Tuning a nanobody against a PIN domain-containing protein

The target, a PIN domain-containing protein from Bacillota: MKIMIDTNLVLDLLLKRKPFDEAAYKIFKLSEEEKIEAFIASFAITDIYYFLRKELSHEICIEAINTLMEIAKPVSIAKKDIEKALRFSEFNDLEDALQLQCAKKIKADYIVTRDERFLKLTNKAITPDEFLKLYEK

The starting binder, a nanobody (VHH): QVQLQESGGGLVQPGGSLRLSCAASGDVDNLQNVGWYRQSPGKQRELVATILSSEVALHVYSVKGRFTISRENAKNAWYLQMNSLKPEDTGVYYCHALDRAGRNSWGQGTQVTVSS

Backbone model:
């Protein structure tokens, strides 16, 4: 099973953002145990660093990202991916379009996100809590 | 403000083990993260391991699989279990805490020497 994750799921875990941290922990545990494959857009790494740096030193942020790379797989963005993202008819946010293209590229079963816009944008989008309920059936 | 005291350093042969302890006192309820740094002769102090407020433990690549950081909140203490020690691990080890106001606190350091 392949899932696409976003910046917020990582921050929910690392910064213990209540009430979302427990679901994030469980999902990353499944990926660490190789029961699912978690994927993240490569450009989300800079967003993660930006938010972590607000509370943590550069050195600690780097080690957090190194640890993340052990349990999540980055998805590259090539010219073709950008061209496809720019053609989406409901295009109103380039970052969302690029994340959707990443999910399509890896043939993700789900996009795990709390983002209301994404949940309305595609039927592949699912909240962390709903994903865990689905997985545990 | 937080006060930190290390213990557990010493001389050990390559392949040996040591356990470092850090005891914290004072304003211990406002800590954001806690950890261990080390300083080898002629080098700058570097991160070894830290525990975030989320209780996520992070270890630098050079010590992964050999060192384990842990925290005992009831005792306001954290530990560094160091296994499979190498001469490159020789240095002064400092416990560290960062509080929510952004203030860093350091212990005085404990010497770890790995030699045959």
């Amino acid at each position: 099973m392949k899932i696409m994750i976003d910046t917020n799921l990582v921050l929910d875990l690392l910064l213990k953002r209540k009430p979302f941290d427990e679901a994030a922990y469980k999902i990353f545990k499944l990926s660490e145990e190789e029961k699912i494959e978690a994927f993240i857009a490569s450009f989300a790494i800079t967003d993660i660093y930006y938010f972590l740096r607000k509370e943590l030193s550069h050195e600690i942020c780097i080690e957090a990202i190194n640890t993340l790379m052990e349990i999540a797989k980055p998805v590259s963005i090539a010219k073709k991916d950008i061209e496809k993202a720019l053609r989406f008819s409901e295009f109103n946010d380039l970052e969302d379009a690029l994340q959707l293209q990443c999910a399509k590229k890896i043939k993700a079963d789900y996009i795990v996100t709390r983002d209301e816009r994404f949940l309305k944008l595609t039927n592949k989008a699912i909240t962390p809590d709903e994903f865990l309920k689905l997985y545990e059936k | 403000q937080v006060q930190l005291q290390e213990s557990g350093g010493g001389l050990v042969q390559p392949g040996g083990s040591l356990r470092l302890s850090c005891a914290a006192s004072g304003d211990v309820d406002n800590l954001q993260n806690v950890g261990w740094y080390r300083q080898s002769p002629g080098k700058q102090r570097e991160l070894v391991a830290t525990i975030l407020s989320s209780e996520v433990a992070l270890h630098v690549y050079s010590v992964k699989g050999r060192f384990t950081i842990s925290r005992e909140n009831a005792k306001n203490a954290w530990y560094l279990q160091m296994n499979s020690l190498k001469p490159e691990d020789t240095g002064v080890y400092y416990c560290h805490a960062l509080d929510r106001a952004g203030r860093n606190s350091w212990g005085q350091g404990t010497q770890v020497t790995v030699s045959s």

Residues are numbered sequentially along each chain, without an antibody numbering scheme. All structures and binding effects here are computed predictions, not measurements.

The site is mostly helical, with the target's K16, L56 and S57 in loops. In the binder's CDR2, T50 rests against target I60, L52 against target L56, V56 against target L13 and L14, and L58 against target E63, A64 and T67. Binder S54 touches target L14 and hydrogen-bonds to its backbone, while Q32 in CDR1 hydrogen-bonds to target E55. From the framework, L47 meets target E59 and I60, V60 meets target E63, and K64 forms a salt bridge with target E70.

Each step is compared with the baseline, the best design so far.

Step 1. Does L58F in CDR2 gain or lose affinity relative to the baseline?

Result: It loses a great deal of predicted affinity. Leucine lies against the target's E63, A64 and T67, but with phenylalanine no reliable binding geometry emerges. The rigid ring may fit this helical surface poorly.

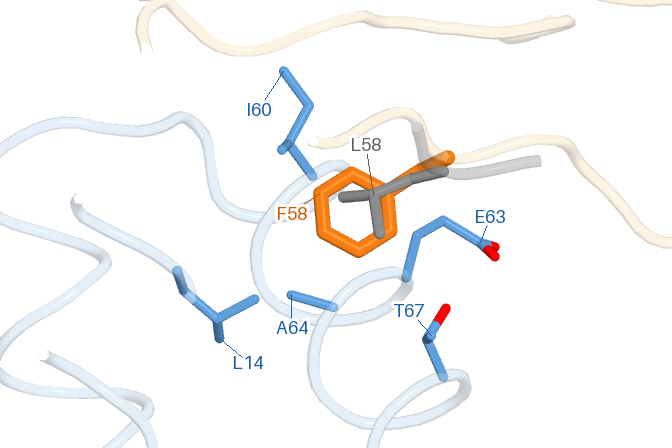
L58F near target E63, A64 and T67, with the old side chain gray, the new one orange and target residues blue. The close-ups each come from a single predicted structure, whose polar contacts are dashed; the text counts only contacts that most of the models share.

Step 2. Does T50M in CDR2 raise, lower or preserve binding?

Result: It sharply lowers predicted binding. Threonine sits against target I60, whereas the methionine variant cannot be placed with confidence. The longer side chain may need more room than there is.

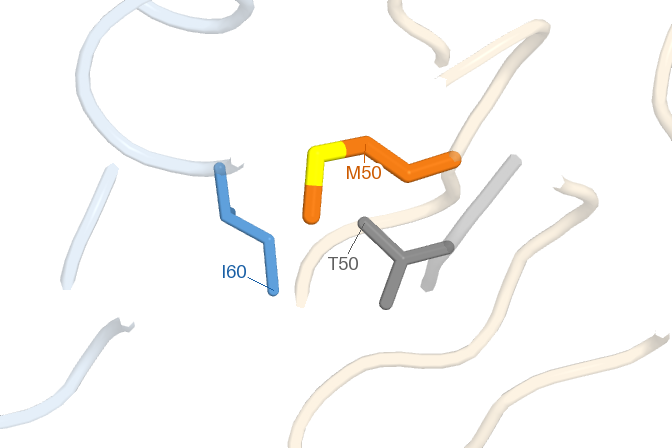
T50M beside target I60.

Step 3. Is the V28I variant, altered in CDR1, a tighter or a looser binder?

Result: Neither; predicted affinity roughly matches the baseline. Neither side chain keeps a lasting contact with the target, so the extra carbon probably has nothing to act on. Valine stays.

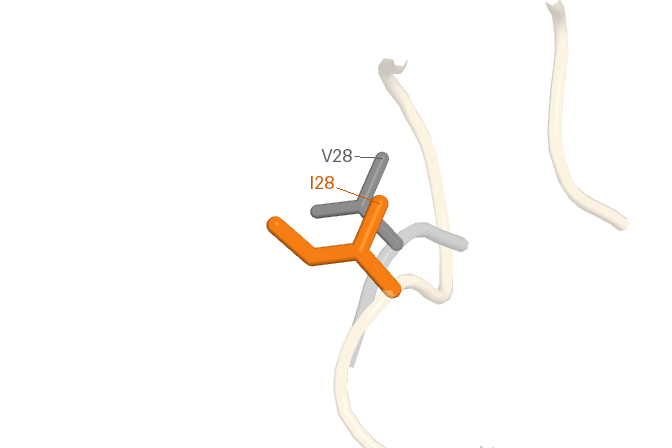
V28I, with no target residue near enough to draw.

Step 4. Following L52S in CDR2, how does the binder compare with the baseline?

Result: It is predicted to bind worse. Leucine covers target L56, and with serine the binding mode becomes uncertain. A small polar group is presumably a poor replacement in a contact between two leucines.

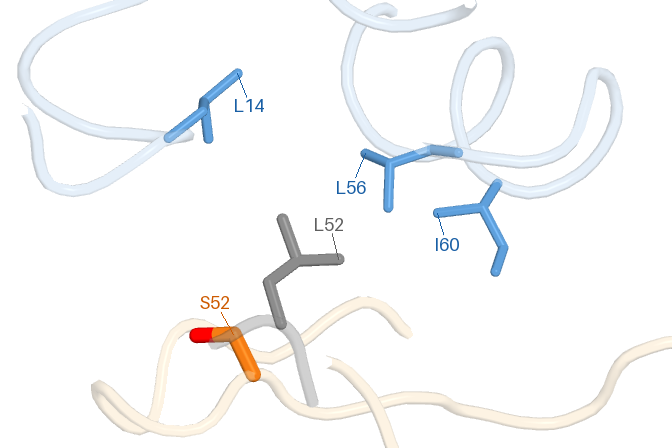
L52S laid onto the earlier design's pose, near target L14, L56 and I60.

Step 5. Should L58V go into the affinity-maturation round?

Result: No; it is expected to undermine binding severely, and no dependable pose is found. Valine is hydrophobic but shorter than leucine, so it may fail to span the target's E63, A64 and T67.

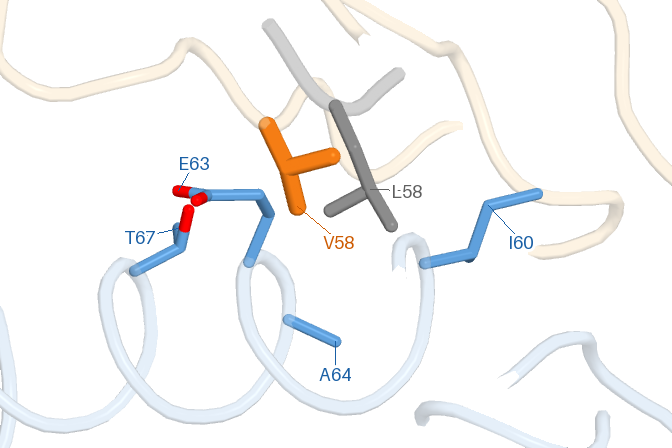
L58V near target I60, E63, A64 and T67.

Step 6. Does S54M in CDR2 compromise recognition of the target?

Result: Yes, predicted recognition suffers. Serine nestles against target L14 and hydrogen-bonds to its backbone, while methionine leaves the complex poorly defined. It has no hydroxyl and may be too long to sit so close.

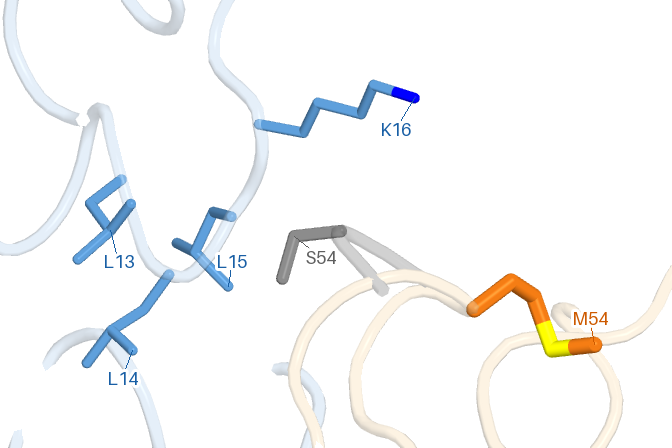
S54M laid onto the earlier design's pose, near target L13, L14, L15 and K16.

Step 7. Does the T50D variant gain or lose affinity?

Result: It loses predicted affinity, though less than T50M does. Its placement is unreliable, but a charge beside the hydrophobic target I60 would plausibly be costly. Threonine may suit the spot by being both compact and neutral.

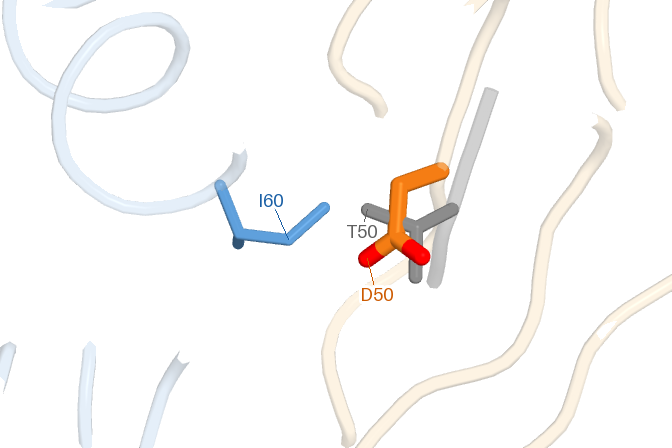
T50D beside target I60.

Step 8. Does S54N raise, lower or preserve binding?

Result: It greatly lowers predicted binding, with no convincing pose. Asparagine can donate hydrogen bonds too, so polarity alone seems insufficient. Serine's small size probably matters for approaching the backbone of target L14.

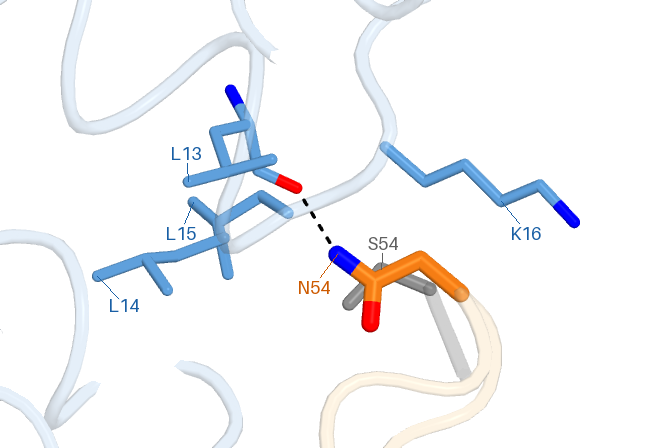
S54N near target L13, L14, L15 and K16.

Step 9. Is the L58G variant a tighter or a looser binder?

Result: Far looser, by prediction, and its position on the target is unresolved. Glycine removes the side chain that meets target E63, A64 and T67, and it may also make the binder's backbone too flexible.

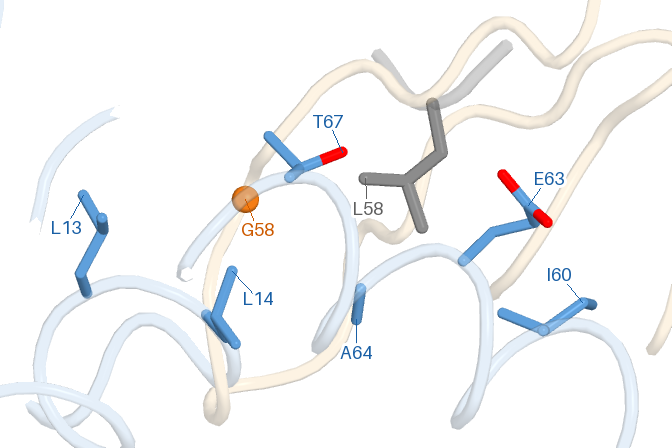
L58G laid onto the earlier design's pose, near target I60, E63, A64 and T67.

Step 10. Following L58Y, how does the binder compare with the baseline?

Result: It is predicted to bind much worse, again without a trustworthy pose. Both larger and smaller replacements fare badly, which suggests that the target surface around A64 matches leucine's particular shape.

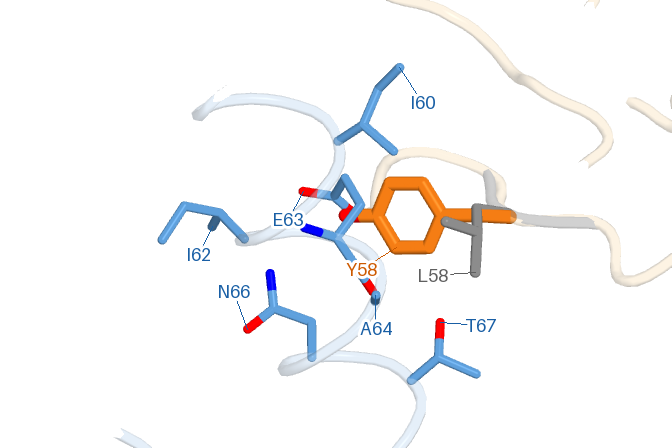
L58Y laid onto the earlier design's pose, near target E63, A64, N66 and T67.

Step 11. Should V56E in CDR2 go into the affinity-maturation round?

Result: No; it is expected to weaken binding heavily. Valine lies against the target's L13 and L14, and the glutamate variant has no well-defined placement. Two leucines probably offer nothing to offset stripping water from a charge.

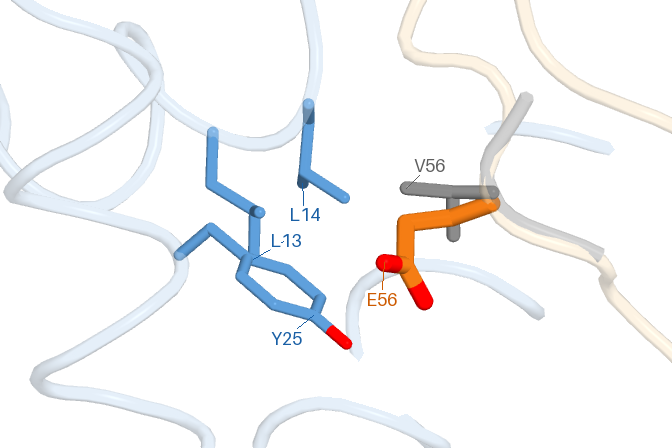
V56E laid onto the earlier design's pose, near target L13, L14 and Y25.

Step 12. Does S53I in CDR2 compromise recognition of the target?

Result: No, predicted recognition improves. Serine only grazes target K16, while isoleucine settles against it. Lysine has a long hydrocarbon stem beneath its charged tip, which likely makes it a good partner for a nonpolar side chain. S53I joins the baseline.

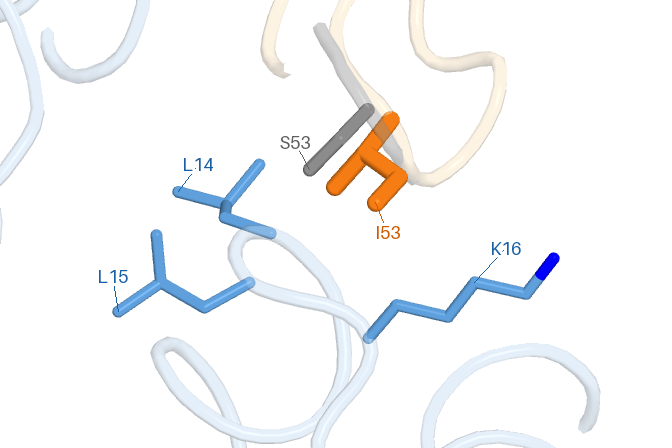
S53I near target L14, L15 and K16.

Step 13. Does L98Q in CDR3 gain or lose affinity relative to the new baseline?

Result: It gains a great deal of predicted affinity. Leucine only brushes target E55, whereas glutamine hydrogen-bonds to that residue's backbone. Binder Q32 also comes to rest against target L56, so the new bond may help seat this side of the interface. The baseline now carries S53I/L98Q.

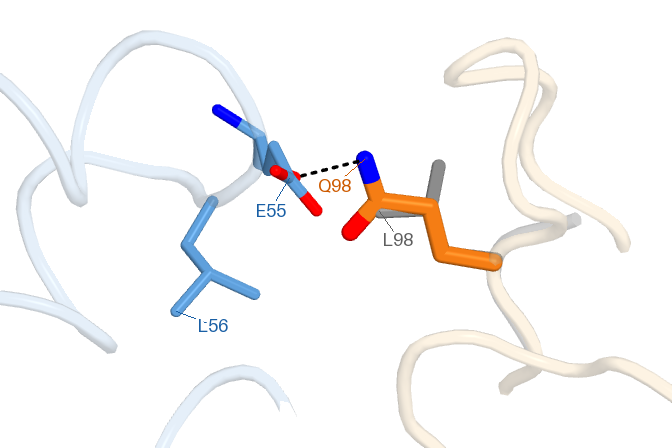
L98Q near target E55 and L56.

Step 14. Does S54Y raise, lower or preserve binding?

Result: It sharply lowers predicted binding and leaves the pose in doubt. Tyrosine has a hydroxyl, but at the far end of a bulky ring. Like methionine and asparagine, it is probably too big to copy serine's close approach to target L14.

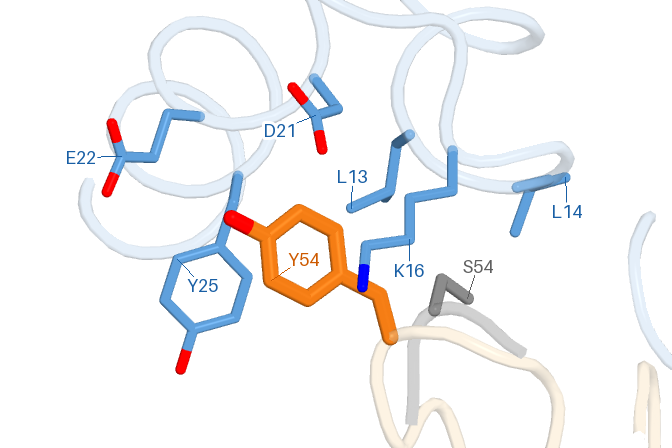
S54Y near target L13, L14, K16 and Y25.

Step 15. Is the A57T variant, altered in CDR2, a tighter or a looser binder?

Result: Neither; predicted affinity is about the same. Alanine has no persistent contact, and threonine makes only a glancing one with target T67, apparently too little to matter. Alanine stays.

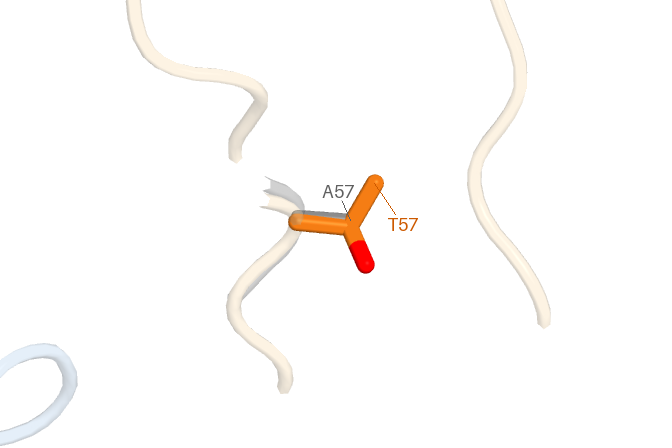
A57T, with no target residue near enough to draw.

Step 16. Following T50M on the S53I/L98Q baseline, how does the binder compare?

Result: It is predicted to bind much worse. Methionine still meets target I60, and binder L47 gains a backbone hydrogen bond to target E59 and a contact with target E63. However, binder Q32 loses its hold on target E55 and L56, and binder S54 loses its hydrogen bond to target L14. The extra bulk seems to shift the whole binder.

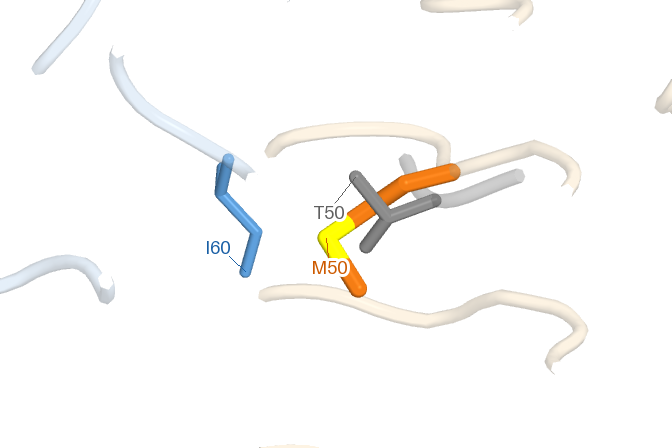
T50M beside target I60.

Step 17. Should Q98I go into the affinity-maturation round?

Result: No; it is expected to undermine binding badly. Isoleucine cannot make glutamine's hydrogen bond to the backbone of target E55, and it only skims target I60. Binder Q32 also parts from target L56, and binder I53 from target K16. As with the original leucine, a nonpolar side chain seems to anchor this position poorly.

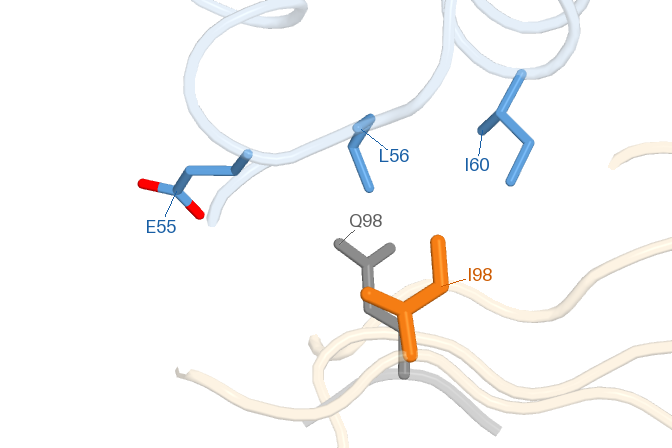
Q98I near target E55, L56 and I60.

Step 18. Does N33L in CDR1 compromise recognition of the target?

Result: Yes, predicted recognition is severely compromised. Asparagine lightly touches target L56 and I60. Leucine makes firmer contact with I60, but binder Q32 loses its contact with target L56. Leucine may displace its neighbour, though this exchange does not fully explain so large a drop.

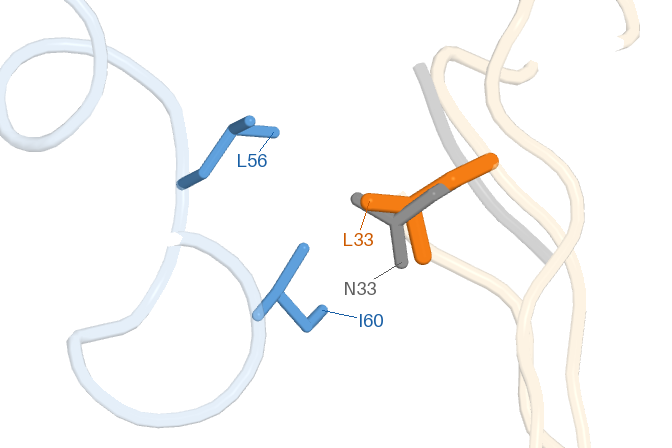
N33L near target L56 and I60.

The best design overall is S53I/L98Q. It is predicted to bind far better than the starting nanobody, with moderate confidence in the modelled interface.

Its sequence: QVQLQESGGGLVQPGGSLRLSCAASGDVDNLQNVGWYRQSPGKQRELVATILISEVALHVYSVKGRFTISRENAKNAWYLQMNSLKPEDTGVYYCHAQDRAGRNSWGQGTQVTVSS

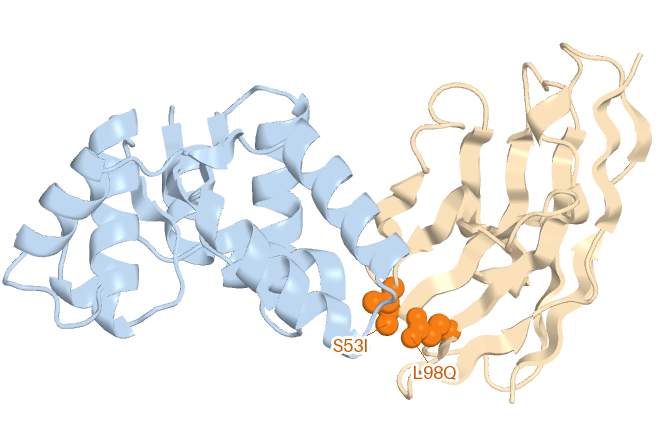
The final complex, with the target pale blue, the binder pale orange and the side chains changed from the start as orange spheres.

For this target, the predictions favor closely fitted nonpolar side chains in CDR2: L52 against target L14 and L56, I53 against target K16, V56 against target L13 and L14, and L58 along target E63, A64 and T67. Binder position 50 does best with a compact, neutral threonine beside target I60.

They also favor well-placed hydrogen bonds: a small serine at binder position 54 for the backbone of target L14, and glutamine at 98 for the backbone of target E55. Binder Q32 also bonds to target E55, and the framework's L47, V60 and K64 add contacts, though no substitution tests these four.

The changes to avoid, going by the predictions, are extra bulk at binder positions 50 and 54, negative charge at 50 and 56, a small polar residue at 52, larger or smaller residues at 58, and nonpolar replacements at 33 and 98. The conservative substitutions at 28 and 57 make little predicted difference.